User: What chemical problem does this site on an SCP2 domain-containing protein from the Asgard group pose for a nanobody?

The target sequence: MIASKLYNFLEGYFPNNPGLMNFLKPGAMWEYIIKSPNLDGEQSQTVLTFHLLKQSDDSLEMVEGPAPAKPDLILYFTEKAILNIITGSPPAEQYYDLYRKIMTHPTEDMDIDYKINKSRLKLWRKGYRLWSKIYKFSHIRR

The starting nanobody: QVQLVESGGGLVQPGRSLRLSCAASGYTVSDGKTAWYRQAPGKQRELVASIPGDNTTTYADSVKGRFTISRDNGKNTVYLQMNSLKPEDTAVYYCNVLLGRYWGQGTQVTVSS

The two are predicted to dock like this:
């Protein structure tokens, strides 16, 4: 899928699902890097970069391109992985269930990674401790 | 600048063991998922094992029960313990972080009599 079509498809989901950042304070920011499958080469290509910013308790802004400041998390998906997760327009709990299933059973063209991009203390001040507990995003709890 | 350096490969007889290491610099291995891949001649690179920060490890079916992935956060190093090696395990083994963004140079494992 070409980058502009992919972005428009994802924009139909993410801004309509502020529950993904429930419990986080405004100013929480994630960068998404969508990758081609790593089937034939040593480096997969970035297909699309965008970021989400929590503006208020019920508002997520989605913007194409890299985050303008250091994001809290950087989230990596193969194109197939992110499309597989969002296709049913899942609410946040189901989104994170699907995320965990792919994380624990990856394939060459369906895979996910992440980078925790701020200190544990900075993340906890923004509400990530409760968020990670509720949505079982256990990578931050350590 | 992220660098991954694999070591521990070699030539061994079937049934023996090897331990691979992936030493990281410029990247903290507990902040994301580290994966071991392997590539045999003429074949596509395949996932062998992965370890995210919460230690929810995964394994390819072909290595379950024989290989163990682990992480030492103090040494910023991820290991692959390979027991009961078979000729089919012969490959170059690579570590990878951030979904293919950074790869090590690879370490050769050859299992042959």
């Amino acid at each position: 899928m070409i980058a502009s079509k992919l972005y428009n498809f994802l924009e139909g989901y993410f801004p309509n699902n502020p529950g993904l950042m429930n419990f986080l304070k405004p100013g929480a920011m994630w960068e998404y890097i969508i990758k081609s499958p790593n089937l034939d080469g040593e480096q997969s290509q970035t297909v699309l970069t965008f970021h989400l910013l929590k503006q208020s308790d019920d508002s997520l802004e989605m913007v194409e391109g890299p985050a303008p400041a250091k994001p809290d998390l950087i989230l990596y998906f193969t194109e197939k992985a992110i499309l597989n997760i969002i296709t049913g327009s899942p609410p946040a709990e189901q989104y994170y269930d699907l995320y965990r299933k792919i994380m624990t059973h990856p394939t060459e063209d369906m895979d996910i990674d992440y980078k925790i991009n701020k200190s544990r203390l900075k993340l906890w001040r923004k509400g990530y401790r409760l968020w990670s507990k509720i949505y079982k995003f256990s990578h931050i709890r350590r | 600048q992220v660098q991954l350096v694999e070591s521990g490969g070699g030539l061994v007889q079937p049934g023996r063991s090897l331990r691979l290491s992936c030493a990281a610099s410029g990247y903290t291995v507990s902040d994301g998922k580290t994966a071991w891949y392997r590539q045999a001649p003429g074949k596509q690179r395949e996932l062998v094992a992965s370890i995210p920060g919460d230690n929810t490890t995964t394994y390819a079916d072909s290595v379950k029960g024989r290989f163990t992935i682990s992480r030492d956060n103090g040494k910023n190093t991820v290991y692959l313990q390979m027991n009961s090696l078979k000729p089919e395990d012969t490959a170059v083994y690579y570590c990878n972080v951030l979904l293919g963004r950074y790869w090590g140079q690879g370490t050769q494992v050859t299992v042959s009599s």

Advisor: The site spans strands, loops and helices, mixing nonpolar side chains with charges of both signs. A binder has to fit that surface while replacing the water that its polar groups give up. All structures and binding outcomes here are computed, and none is measured. Numbering runs sequentially along each chain, rather than by an antibody scheme.

User: Is the predicted effect of D31->E in the binder's CDR1, with D54->N in CDR2, positive, negative or null?

Advisor: Strongly negative, so the starting design remains the running best. D31 lies against the target's I116, the two backbones hydrogen bonded, while D54 hydrogen bonds to the target's S138 and touches H139. The variant has no reliable modelled pose, so its contacts cannot show which of these conservative substitutions does the damage.

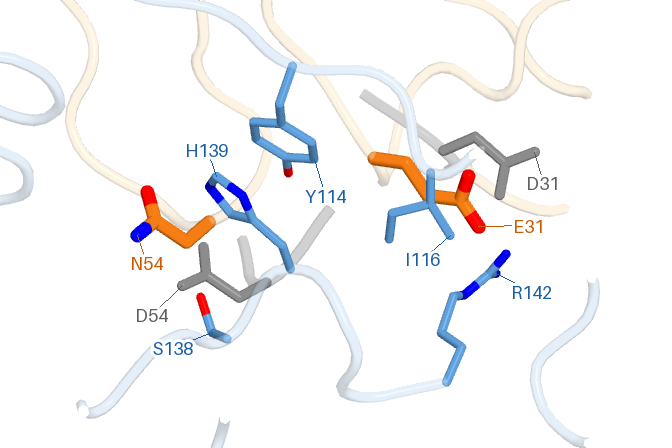
D31->E and D54->N near the target's Y114, I116, S138, H139 and R142, with old side chains gray, new ones orange and target residues blue. Here and below, any dashes link polar atoms that lie close in one sampled model; only those that persist from model to model count as bonds in the text.

User: Is modelled binding preserved with D31->F, plus L99->M in CDR3?

Advisor: No, it falls sharply, and both are dropped. L99 nestles among the target's K35, Y76, F77, D111, I112 and D113, and hydrogen bonds through its backbone to D113. Again no trustworthy pose emerges. Both variants so far alter D31, which casts suspicion on that change without isolating it.

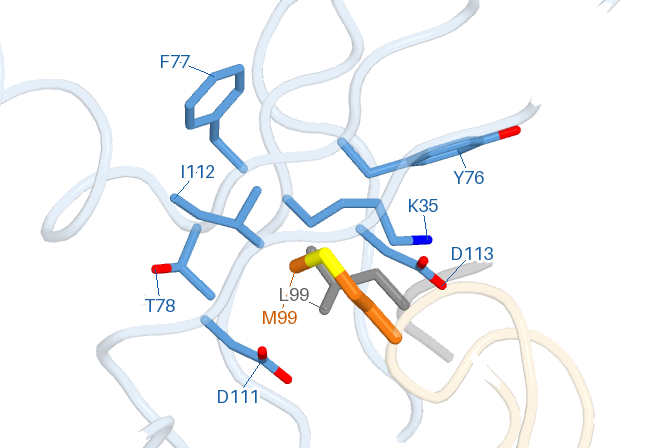
L99->M with the target's K35, Y76, F77, T78, D111, I112 and D113.

User: Is the R101->E variant, in CDR3, predicted to be a stronger binder?

Advisor: Yes, stronger, and it becomes the running best. R101 only grazes the target's K35 and Y76. Glutamate forms a salt bridge with K35, rests on Y76 and makes a backbone hydrogen bond to Q43. The gain could come from these contacts or simply from removing a positive charge beside a lysine.

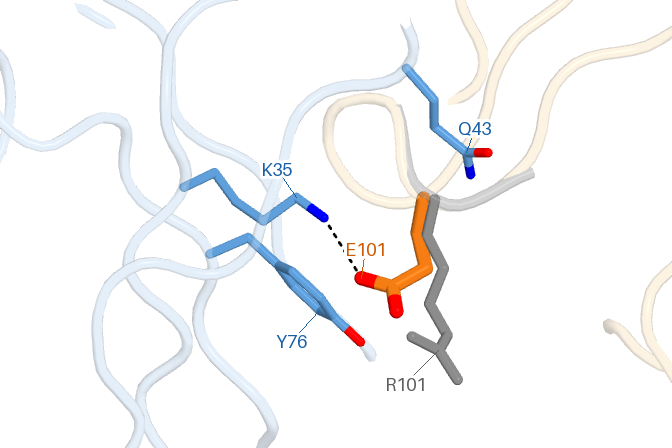
R101->E with the target's K35, Q43 and Y76.

User: Should T58->I in CDR2, with G100->R in CDR3, be avoided?

Advisor: No, the pair boosts predicted binding and joins the running best. T58 touches the target's T104, and the more nonpolar isoleucine reaches P106 too. G100 hardly meets Q43 and S44, whereas arginine lies along N38 and E108, hydrogen bonds to the E108 backbone and forms a salt bridge with D111. The binder's L99 loses some packing against D113. Arginine seems well matched to this acidic loop, though the variant cannot divide the credit.

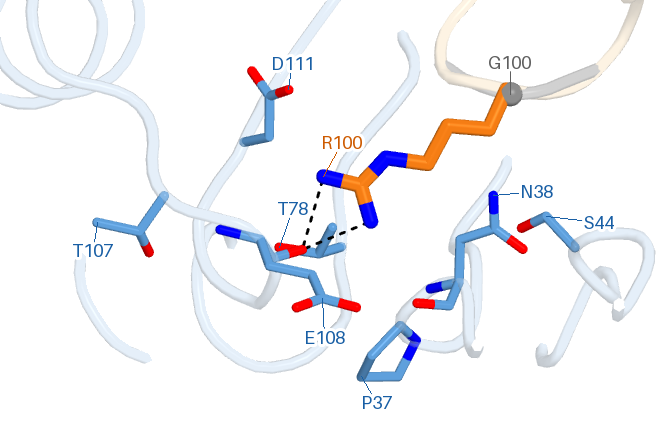
G100->R with the target's P37, N38, S44, T78, T107, E108 and D111.

User: Are S30->L in CDR1 and P52->F in CDR2 tolerated without loss of predicted affinity?

Advisor: Yes, it even improves, and both are carried forward. Position 30 just brushes the target's R120 before and after. P52 touches the target's H139, and phenylalanine keeps that contact while extending to M103, which the binder's K33 no longer touches. A larger nonpolar contact is a plausible reason, but neither substitution is tested alone.

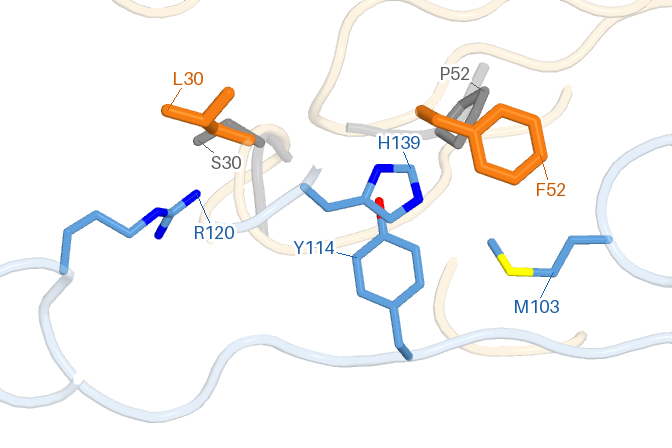
P52->F and S30->L with the target's M103, Y114, R120 and H139.

User: Would Y27->K with L30->V, both in CDR1, be a step backward?

Advisor: Yes, predicted binding worsens greatly, and the running best stands. Y27 leans on the target's K115, but neither new residue holds a steady contact. The pose shifts, and the binder's D31 loses its hold on I116 and a salt bridge it has by now with R120. New contacts from the binder's R45, L47 and F52, to E108, P106 and I112 respectively, do not compensate. Repulsion between K27 and K115 may contribute, although L30->V could matter too.

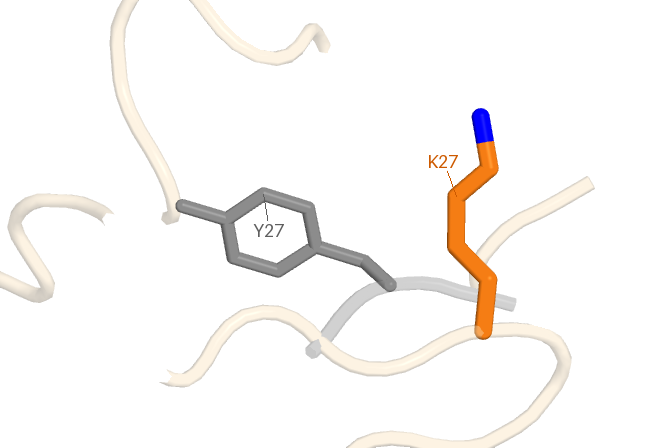
Y27->K, with the old binder laid onto the new pose and no target residue close enough to be drawn.

User: Is the computed effect of V97->G in CDR3 positive, negative or null?

Advisor: Negative, so valine stays. Either residue scarcely reaches the target's D113, and direct contacts explain little. Elsewhere, the binder's Y27 comes away from K115. Valine may brace the surrounding loops, which a flexible glycine would do poorly.

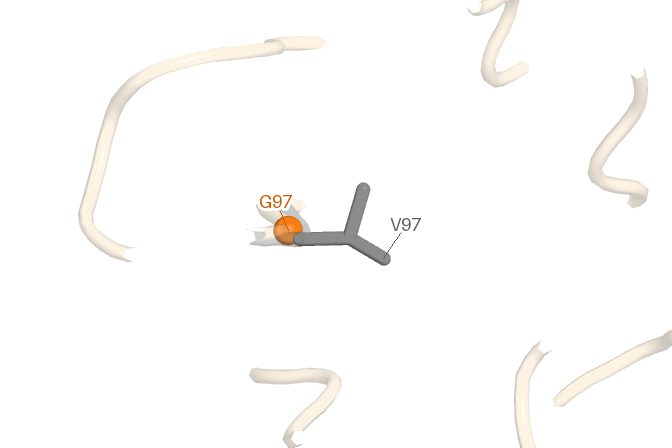
V97->G, with no target residue close enough to be drawn.

User: Is modelled binding preserved in the L99->R variant?

Advisor: No, it is greatly reduced, and leucine stays. Arginine keeps the backbone bond to the target's D113, gains a salt bridge with D111 and hydrogen bonds to the E108 backbone, but leaves F77 and I112. The binder's R100 loses those same links to D111 and E108, forming a salt bridge with E108 instead. The new arginine apparently gives up nonpolar packing to take partners its neighbor already has.

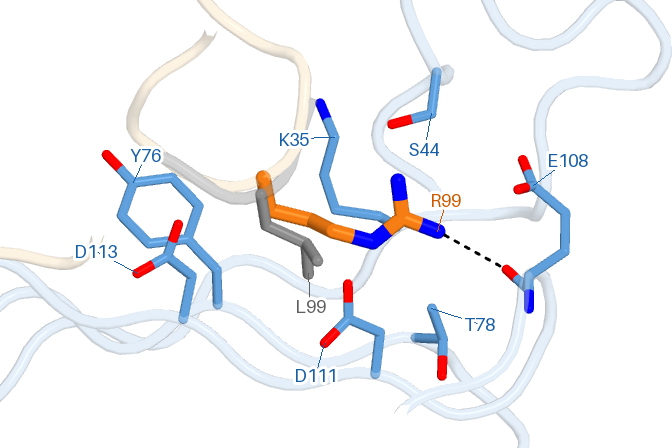
L99->R with the target's K35, S44, Y76, T78, E108, D111 and D113.

User: Is the D54->R variant expected to be a stronger binder?

Advisor: No, it is predicted to bind about as well, and is not adopted. The aspartate's contacts with the target's S138 and H139 disappear. Arginine lies against R142 and hydrogen bonds to its backbone, but also sits near the like charge of R141. The binder's F52 picks up Y114. Gains and losses may cancel, or this position may contribute little.

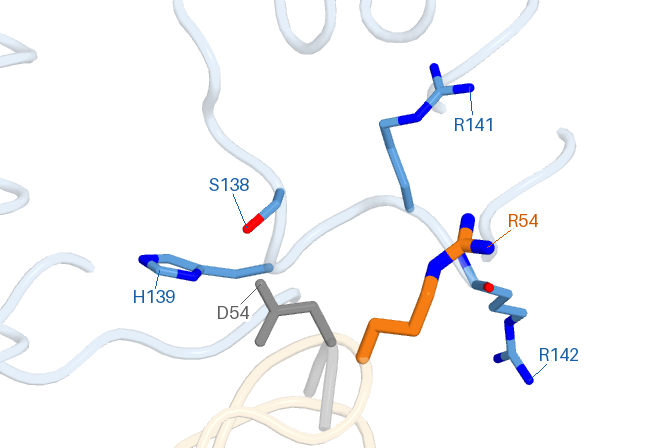
D54->R with the target's S138, H139, R141 and R142.

User: Should L99->K be avoided?

Advisor: Yes, predicted binding drops steeply, so it is discarded. Like arginine, lysine forms a salt bridge with the target's D111 and keeps the backbone bond to D113 while losing F77 and I112. Elsewhere, the binder's D31 stops pressing on I116, and its K33 and D54 lose backbone bonds to D113 and H139. A charge pair seems a poor exchange for filling this nonpolar spot.

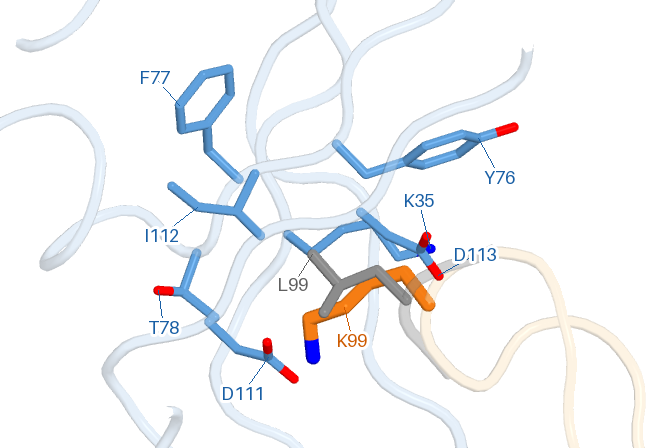
L99->K with the target's K35, Y76, F77, T78, D111, I112 and D113.

User: Is K33->Y in CDR1 tolerated without loss of predicted affinity?

Advisor: No, much of it is lost, and lysine stays. K33 forms a salt bridge with the target's D111, hydrogen bonds to the I112 backbone and bonds through its own backbone to D113. With tyrosine, no dependable pose is found. A bulky neutral ring probably cannot replace a slender cation here.

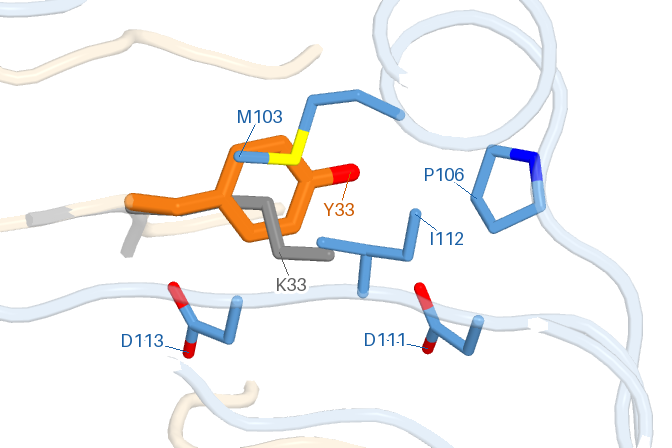
K33->Y with the target's M103, P106, D111, I112 and D113.

User: Would E101->V be a step backward?

Advisor: No, in the predictions it is more like standing still, and the running best keeps glutamate. Valine gives up the salt bridge with the target's K35 and rests against Y76. That bridge therefore looks replaceable, and the earlier gain may owe much to removing arginine.

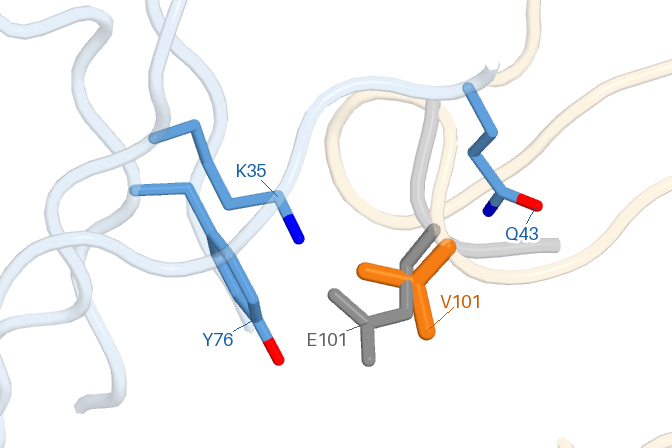
E101->V with the target's K35, Q43 and Y76.

User: Is the predicted effect of G53->L in CDR2 positive, negative or null?

Advisor: Negative by a wide margin, so glycine stays. G53 makes a backbone hydrogen bond to the target's Y114, which leucine trades for contact with H139. The binder's D31 also loses its packing on I116 and its bridge to R120, and K33 loses its backbone bond to D113. The added bulk likely prevents a close approach to the strand.

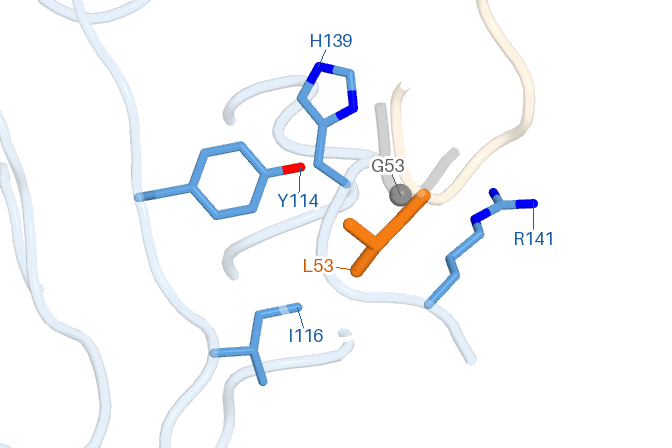
G53->L with the target's Y114, I116, H139 and R141.

User: Is modelled binding preserved with R100->Q?

Advisor: No, it is reduced, and arginine stays. In the running best, R100 hydrogen bonds to the backbone of the target's T107 and E108 and forms a salt bridge with D111. The shorter, neutral glutamine only skims N38, S44 and E108. This single substitution suggests that arginine's reach and charge contribute to the earlier paired gain.

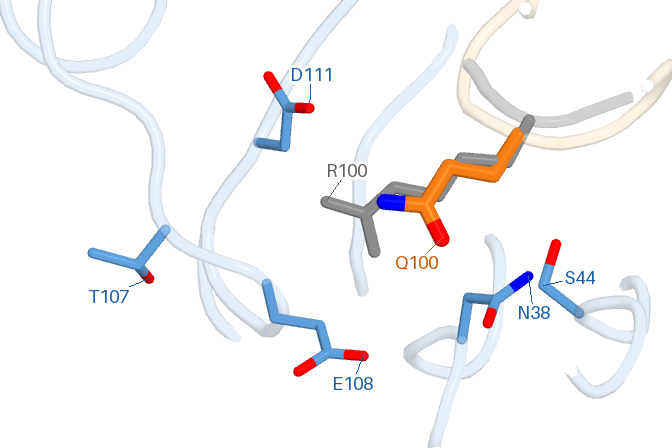
R100->Q with the target's N38, S44, T107, E108 and D111.

User: Is the variant with F52->L and L99->I predicted to be a stronger binder?

Advisor: No, it is a far weaker one, and neither is kept. L52 still touches the target's M103 and H139, and I99 retains all of leucine's partners, so the local contacts do not explain the fall. Nearby, the binder's L98 leaves K115 and its R100 loses the bridge to D111. Isoleucine's branching next to the backbone might disturb CDR3, but the smaller residue at 52 could equally be responsible.

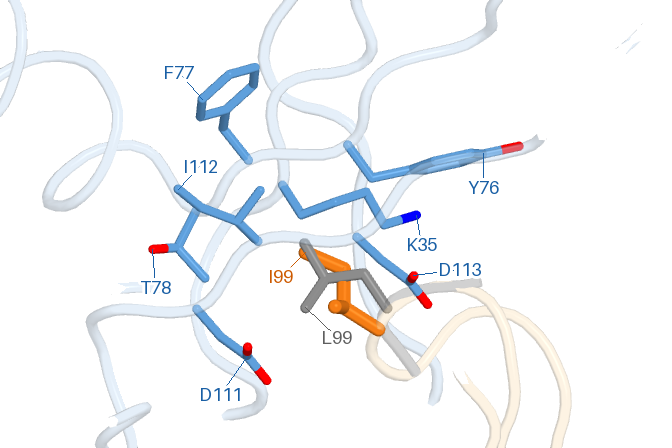
L99->I with the target's K35, Y76, F77, T78, D111, I112 and D113.

User: Should D54->L with L99->F be avoided?

Advisor: Not necessarily; the pair is predicted to be neutral, and the running best is unchanged. L54 leaves the target's S138 and H139 for R142. F99 keeps leucine's contacts, including F77 and I112, and spreads to K35 and T78, while the binder's L98 loses its backbone bond to D113. An aromatic ring appears to fit at 99, though the substitutions could offset each other.

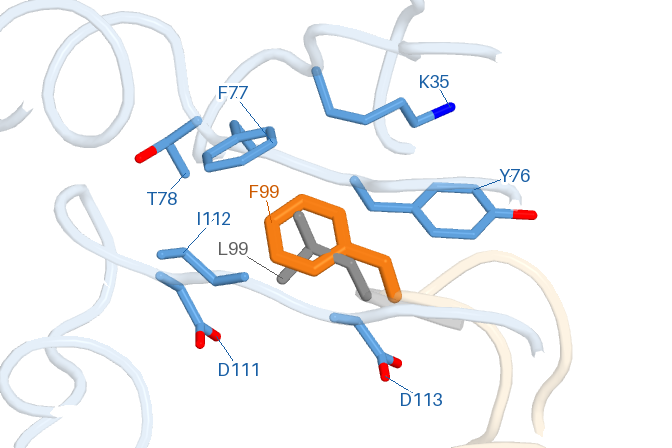
L99->F with the target's K35, Y76, F77, T78, D111, I112 and D113.

User: Which design comes out best overall?

Advisor: The one carrying S30->L, P52->F, T58->I, G100->R and R101->E. It is predicted to bind far better than the start, with a confidently modelled interface.

Its sequence: QVQLVESGGGLVQPGRSLRLSCAASGYTVLDGKTAWYRQAPGKQRELVASIFGDNTTIYADSVKGRFTISRDNGKNTVYLQMNSLKPEDTAVYYCNVLLREYWGQGTQVTVSS

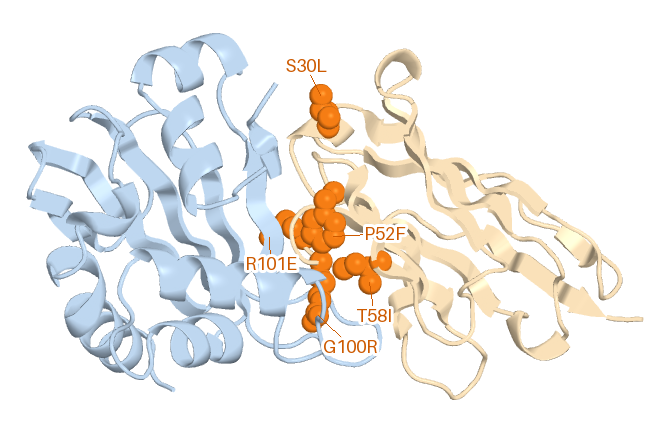
The whole final complex, with the target pale blue, the binder pale orange and side chains that differ from the start as orange spheres.

User: What does this target want from a binder?

Advisor: The predictions favor backbone hydrogen bonds to the target's strand from I112 to I116, supplied by the binder's D31, K33, G53, L98 and L99. They favor lysine at 33 and arginine at 100 facing the target's D111, glycine at 53, and valine over glycine at 97. At 99 they favor leucine against Y76, F77 and I112, with phenylalanine a possible alternative, although methionine and isoleucine fare badly in paired variants.

Nonpolar F52 and I58 by the target's M103 and T104 look useful, and Y27 and D31 are safest retained, all on evidence from paired substitutions. Position 54 is more permissive, and 101 accepts glutamate or valine. The main things to avoid are a positive charge at 99 or 101, bulk at 53, and giving up the cation at 33 or 100.